A tryptophan in a loop of SixA, a phosphohistidine phosphatase from Myxococcota, was the most distinctive residue of the site addressed by this 93-residue minibinder. All structures and binding outcomes here were computed predictions, not measurements.

Target sequence: MRIYLVRHGDAIPEEEAGSDRDRWLSAKGREHARILGKLLREERVEPDVILTSPLPRAVQTAELLAQALDYIGIVTSLRCLEPSAQPRVAASEIVARGRSVIVVSHEPAISSLGAMLLGRPAFPQFRTAQCCVIENGKPTFTARADLDQIQPLHID

Starting binder: MSEVEKIMRKVAKDYGVKFAENIGEPYTILVFAGGRFLDADAVVKSEDRVYLSVFMFDSSPDPDETPVKRRRGNIPVAELEAEVRAAIDAFRS

Predicted complex (target, then binder):
């Protein structure tokens, strides 16, 4: 079981979008999502399914990852991946969906989800367009789009 | 300004929709309609080829779980304007 936890890319300010919900990816956010997808492709990531929050910035991030990975499947939006959703519900949905799952969501929900999946009290805060990878209940690596690098994932 | 960028800006202007200002590619059109949206991304591949990715999202039928509708491909630049216009027209219909 491999879970790829992703925080959406950088998004435009709320005042520009008209609401927080409708904030879409900035130019930086779109470029970082492409870089993240490239990093994951170089690691030979092949997801069974890509799951996303329904918010535009998350859907855009998920679709840019799908493009970079040549993922031909459907990207599925789940309400339980919204910022306001409970991590326990999200964790249950994720483990039911496949053996290799990409999840695009938001802080603080995404780090709470990471902590829950590891059975730990906390998980480091994600940067935008950062992927943290949990394999068989263990942290493995993180991909940082802002650094264009893969790094070991250290918890604690 | 590349021909692809000029086409995407023209289409966005003609439809009164958002061209996402950025430094370079992808050249992106965003269309919001209530809780629905469309994203059309164009990346220059050569003088006469463009990679077009269009996806649409509408959670209103089932807000708990919704597939994103997508099509993408490498197409002639000569077809780009027609393809993007058709996508926006279908989205609004």
């Amino acid at each position: 079981m491999r879970i790829y936890l992703v925080r959406h890319g950088d998004a435009i300010p709320e005042e520009e979008a008209g609401s927080d919900r409708d904030r879409w990816l900035s130019a930086k956010g779109r470029e970082h999502a492409r870089i993240l997808g490239k990093l994951l492709r170089e690691e030979r990531v092949e997801p069974d399914v890509i799951l996303t929050s329904p918010l535009p910035r998350a859907v855009q991030t998920a679709e840019l990852l799908a493009q970079a990975l040549d993922y031909i499947g459907i990207v599925t939006s789940l309400r339980c991946l919204e910022p306001s959703a409970q991590p326990r519900v999200a964790a249950s949905e994720i483990v039911a969906r496949g053996r290799s799952v990409i999840v695009v969501s938001h802080e603080p929900a995404i780090s709470s989800l990471g902590a829950m999946l590891l059975g730990r009290p906390a998980f480091p805060q994600f940067r935008t367009a950062q992927c943290c990878v949990i394999e068989n209940g263990k942290p493995t690596f993180t991909a940082r789009a802002d650094l264009d690098q893969i790094q070991p994932l250290h918890i604690d | 300004m590349s021909e692809v960028e000029k086409i995407m800006r023209k289409v966005a202007k003609d439809y009164g929709v958002k061209f996402a200002e950025n430094i370079g590619e992808p050249y992106t059109i965003l269309v919001f309609a209530g809780g629905r949206f469309l994203d059309a991304d164009a990346v220059v591949k050569s003088e006469d080829r463009v990679y077009l990715s269009v996806f649409m999202f509408d959670s209103s039928p089932d807000p708990d779980e919704t597939p994103v509708k997508r099509r993408r491909g490498n197409i002639p630049v000569a077809e780009l304007e027609a393809e993007v216009r058709a996508a926006i027209d279908a989205f609004r219909s």

At the start, binder K18, L30 and F32 gathered around that tryptophan, W24, while binder residues 64, 66 and 68 paired with the backbone of target R79, S77 and V75. Each design was made from the best one so far, the incumbent.

## Design 1: D41N/R70K

The interface after D41N/R70K was plausibly less stable, and both changes were dropped. K70 kept the arginine's salt bridge to target E63 and hydrogen bond to G73, but not its packing. Binder residue 41 lost its charge and a faint contact with target L64. Either change could have been responsible.

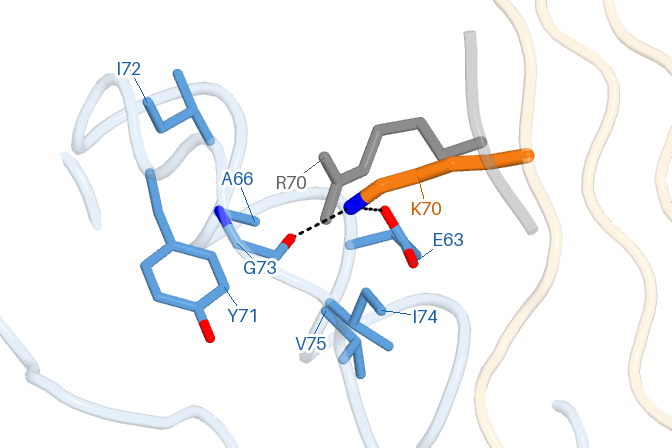
R70K near target E63 and G73, with the old side chain gray, the new one orange and target residues blue. Only one of the repeated predictions is pictured each time, with dashes for its possible hydrogen bonds; the discussion ignores those that don't recur across predictions.

## Design 2: D41E

Scoring D41E suggested better binding, and it became the incumbent. On strand 3, the aspartate had only grazed target L64, whereas glutamate formed a salt bridge with target R30. The extra methylene probably brought the acid within reach.

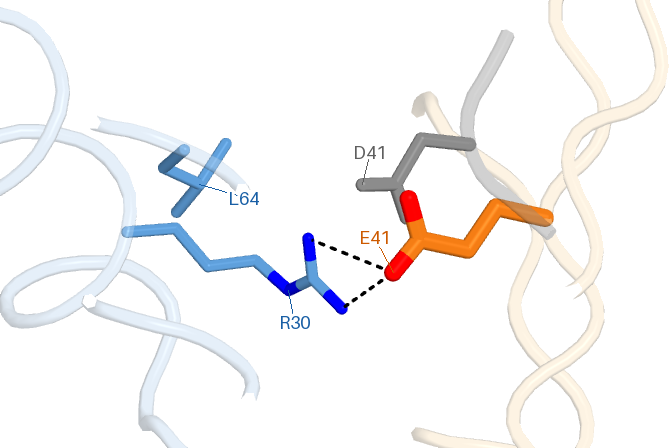
D41E beside target R30 and L64.

## Design 3: P63S

Judged against the incumbent, P63S conferred improved predicted binding and was kept. Both residues merely brushed target R79, but the binder shifted: F55 regained target V59 and Q60, while E41 lost its salt bridge. Removing proline may have let the loop settle differently.

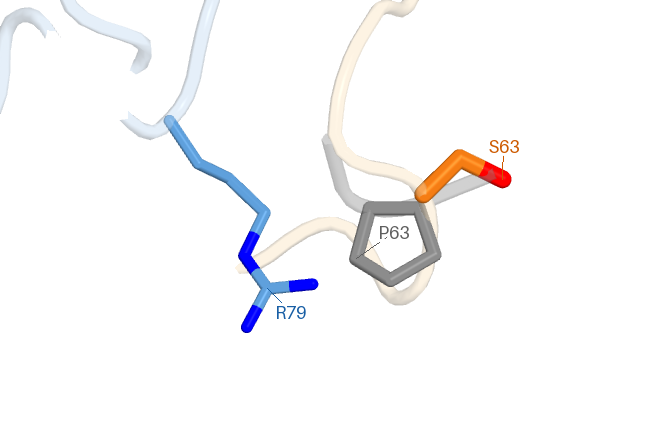
P63S beside target R79.

## Design 4: A20Q/S60K

On a quick pass, A20Q/S60K seemed to help modelled binding, and both changes were carried forward. On strand 1, alanine had scarcely reached target R30; glutamine hydrogen-bonded to it and to the target L25 backbone. Binder residue 60 traded a hydrogen bond to target R21 for packing, and binder D39 and E41 gained salt bridges to R30. This polar network may explain the gain, though neither change was tested alone.

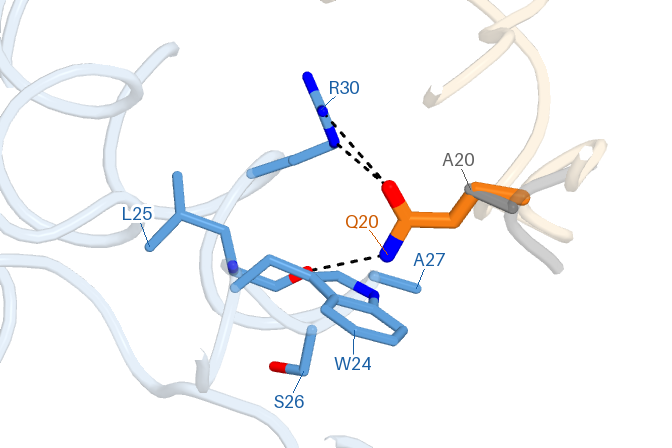
A20Q with target W24, L25 and R30.

## Design 5: R70T/R72A

From what the model said, R70T/R72A likely had no effect on binding, so the incumbent stayed. T70 replaced the salt bridge to target E63 with a hydrogen bond, and the arginines' bonds to the target backbone at G73 and Y71 disappeared. New hydrogen bonds from binder E41 and S53 to target Q67 may have compensated.

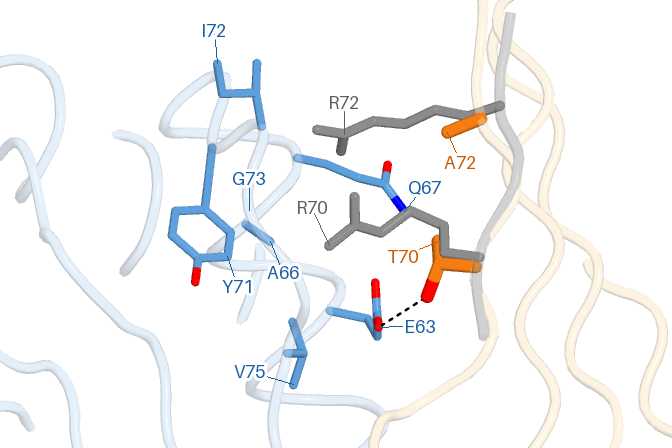
R70T/R72A near target E63, Q67, Y71 and G73.

## Design 6: F57V/P61S

Carrying F57V/P61S, the binder formed a weaker predicted interaction than the incumbent, and the pair was discarded. Valine kept the phenylalanine's contact with target V59 but lost P56, while serine gave up the proline's packing against target P54 and R79. Thinner packing across the two positions was a possible cause.

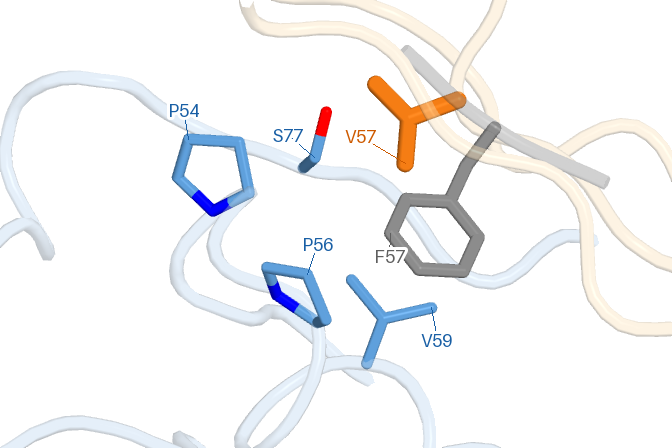
F57V with target P54, P56 and V59.

## Design 7: P26S/T66N

The modelled interface after P26S/T66N was plausibly more stable, making this the incumbent. On strand 5, N66 retained the backbone pairing with target S77 and added another hydrogen bond to it. Binder residue 26 largely withdrew from target R34, while Q20 exchanged its bond to target R30 for one to W24. The new bonds may have helped, but neither change could be credited alone.

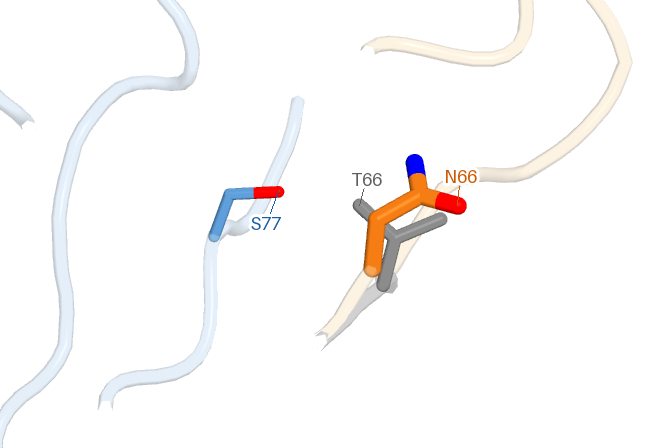
T66N beside target S77.

## Design 8: F57V/P67K

Scoring F57V/P67K suggested unchanged binding, and neither change was kept. V57 lost the ring's contacts with target P54 and S77, while K67 lay against target I74, which proline had only skimmed. Either the lysine offset a loss, or P61S had been the costlier change in design 6.

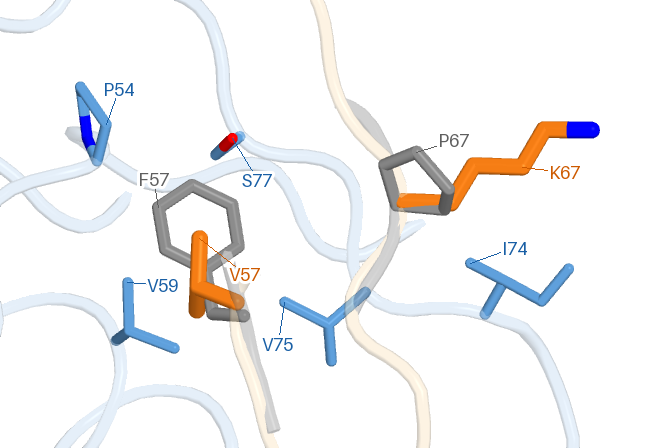
F57V/P67K with target P54, V59, I74 and S77.

## Design 9: N22D

Judged against the incumbent, N22D conferred no change in predicted binding and was left out. This loop position went from faint contact to a salt bridge with target R30. Binder D39 and E41 already engaged that arginine, so a third acid perhaps added little.

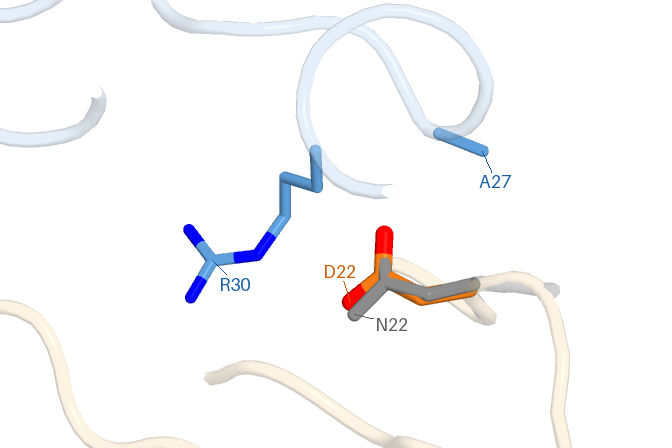
N22D near target A27 and R30.

## Design 10: L30F/F57S

At a glance, L30F/F57S seemed binding-neutral in the model, and the incumbent stood. F30 kept the leucine's contact with target W24 and also reached P56. S57 surrendered packing against target P54, V59 and S77, so gain and loss may have cancelled.

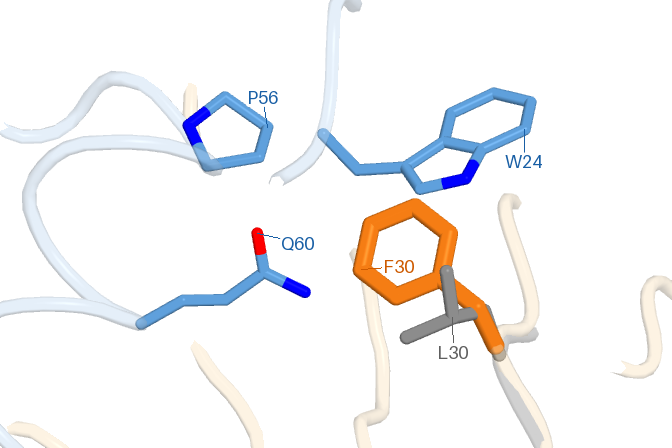
L30F with target W24 and P56.

## Design 11: I23A

According to the model, I23A likely left binding as it was, and it was not adopted. Alanine rested against target E31 as isoleucine had, suggesting that this loop contact needed little bulk.

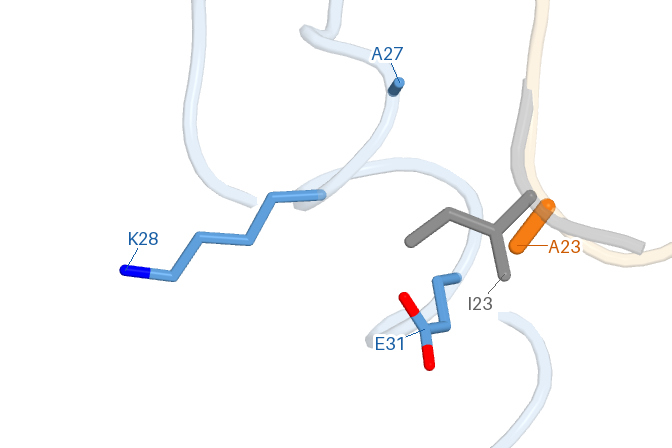
I23A near target A27 and E31.

## Design 12: Y51V

Carrying Y51V, the binder matched the incumbent in predicted binding and did not replace it. The strand 4 tyrosine had only grazed target Q67, so little seemed to be lost when valine made no lasting contact.

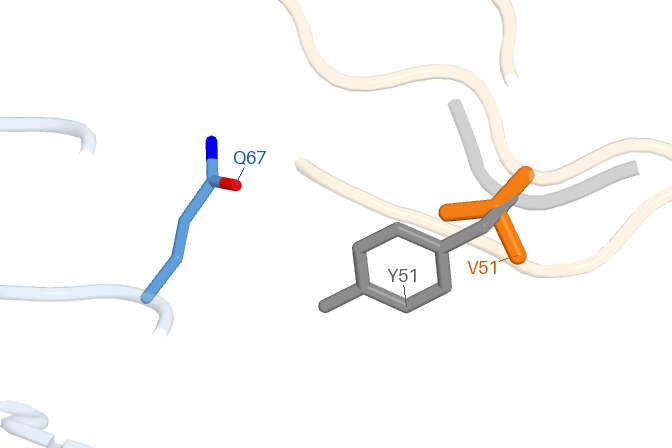
Y51V near target Q67.

## Design 13: Y51L/E79A

The computed interface after Y51L/E79A was plausibly as stable as before, and the pair was set aside. Leucine also lost the light touch on target Q67. Binder residue 79, on helix 2, had no stable target contact in either form.

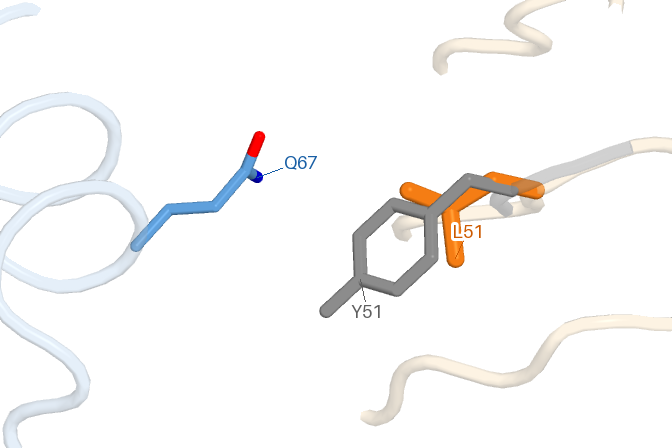
Y51L near target Q67.

## Design 14: T28S

Scoring T28S pointed to unchanged binding, and threonine stayed. Without the methyl group, this strand 2 residue went from packing against target R30 to hardly meeting it, which suggested a minor contact.

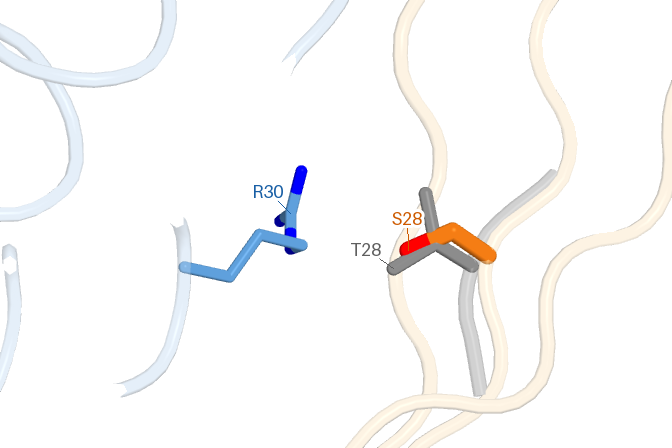
T28S beside target R30.

## Design 15: L30M

Compared with the incumbent, L30M made no difference to expected binding and was not retained. Methionine covered target W24 as leucine had, consistent with several hydrophobic shapes suiting the indole ring.

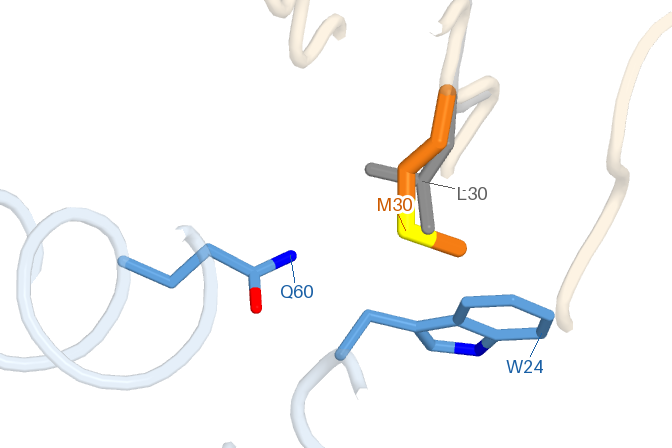
L30M with target W24 and Q60.

## Design 16: N22H/R72Y

On a quick pass, N22H/R72Y seemed to hurt predicted binding and was rejected. H22 sat more closely against target A27 and R30 than asparagine had, while Y72 lost the arginine's contact with target Q67. Binder Q20 also lost its hold on target W24 and S26. Since removing R72 had been tolerated in design 5, histidine disturbing Q20 was one possible explanation.

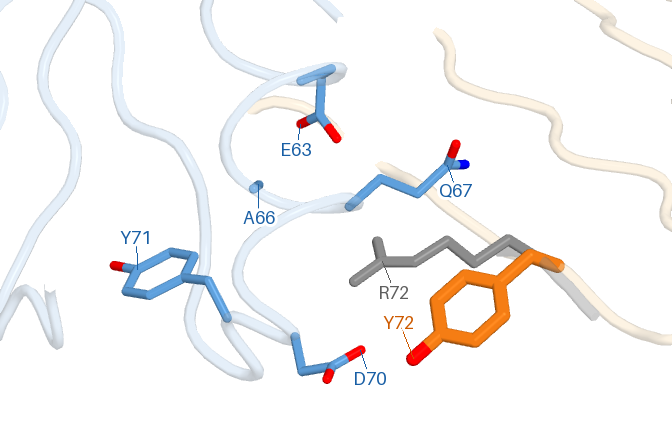
R72Y near target Q67 and Y71.

## Design 17: F37Y/D64W

From what the model said, F37Y/D64W likely had no effect on binding, and the incumbent remained. Y37 gained a hydrogen bond to target D22 but left V59. W64 kept the backbone pairing with target R79 and traded the salt bridge for packing against target R79, C80, V89 and E93, plus a hydrogen bond to E93. These gains may only have balanced the losses, which included packing by binder F32.

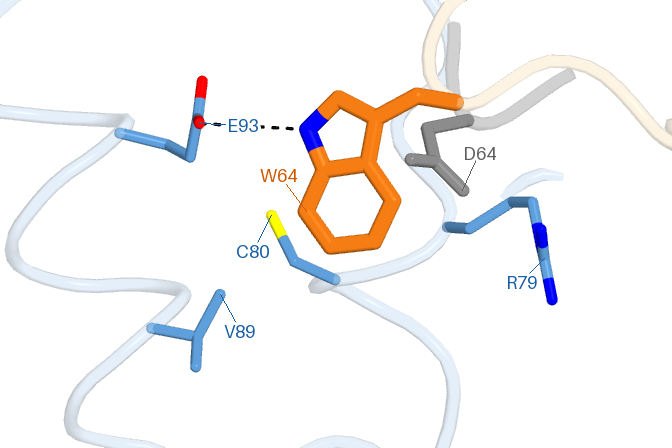
D64W with target R79, C80, V89 and E93.

## Overall result and target preferences

Design 7 was the best overall. It carried A20Q/P26S/D41E/S60K/P63S/T66N and was predicted to bind far better than the start, with a confidently modelled interface.

Final binder: MSEVEKIMRKVAKDYGVKFQENIGESYTILVFAGGRFLDAEAVVKSEDRVYLSVFMFDSKPDSDENPVKRRRGNIPVAELEAEVRAAIDAFRS

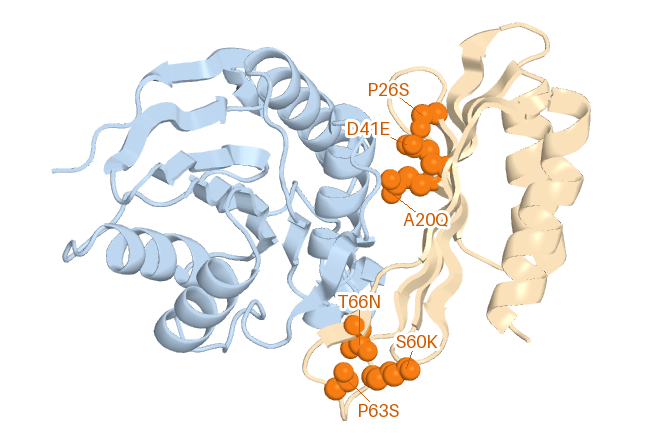
The final complex, with the target pale blue, the binder pale orange and side chains that differ from the start as orange spheres.

The predictions favored a hydrophobic binder face, with L30, F32, F37 and F55 covering target W24, P56 and V59, beside backbone pairing from binder residues 64, 66 and 68. Around that core, they favored glutamate at binder position 41, facing target R30 and R34, and serine over proline at 63. Hydrogen-bonding amides at binder 20 and 66 were favored too, though each arrived with a second change.

Binder positions 23, 28 and 51 tolerated smaller side chains, and 30 accepted other hydrophobic ones. An extra acid at 22 brought no predicted gain, nor did tryptophan at 64 alongside F37Y. The changes to avoid were seen only as pairs: neutralizing 41 while putting lysine at 70, shrinking F57 while removing P61, and placing aromatic rings at both 22 and 72.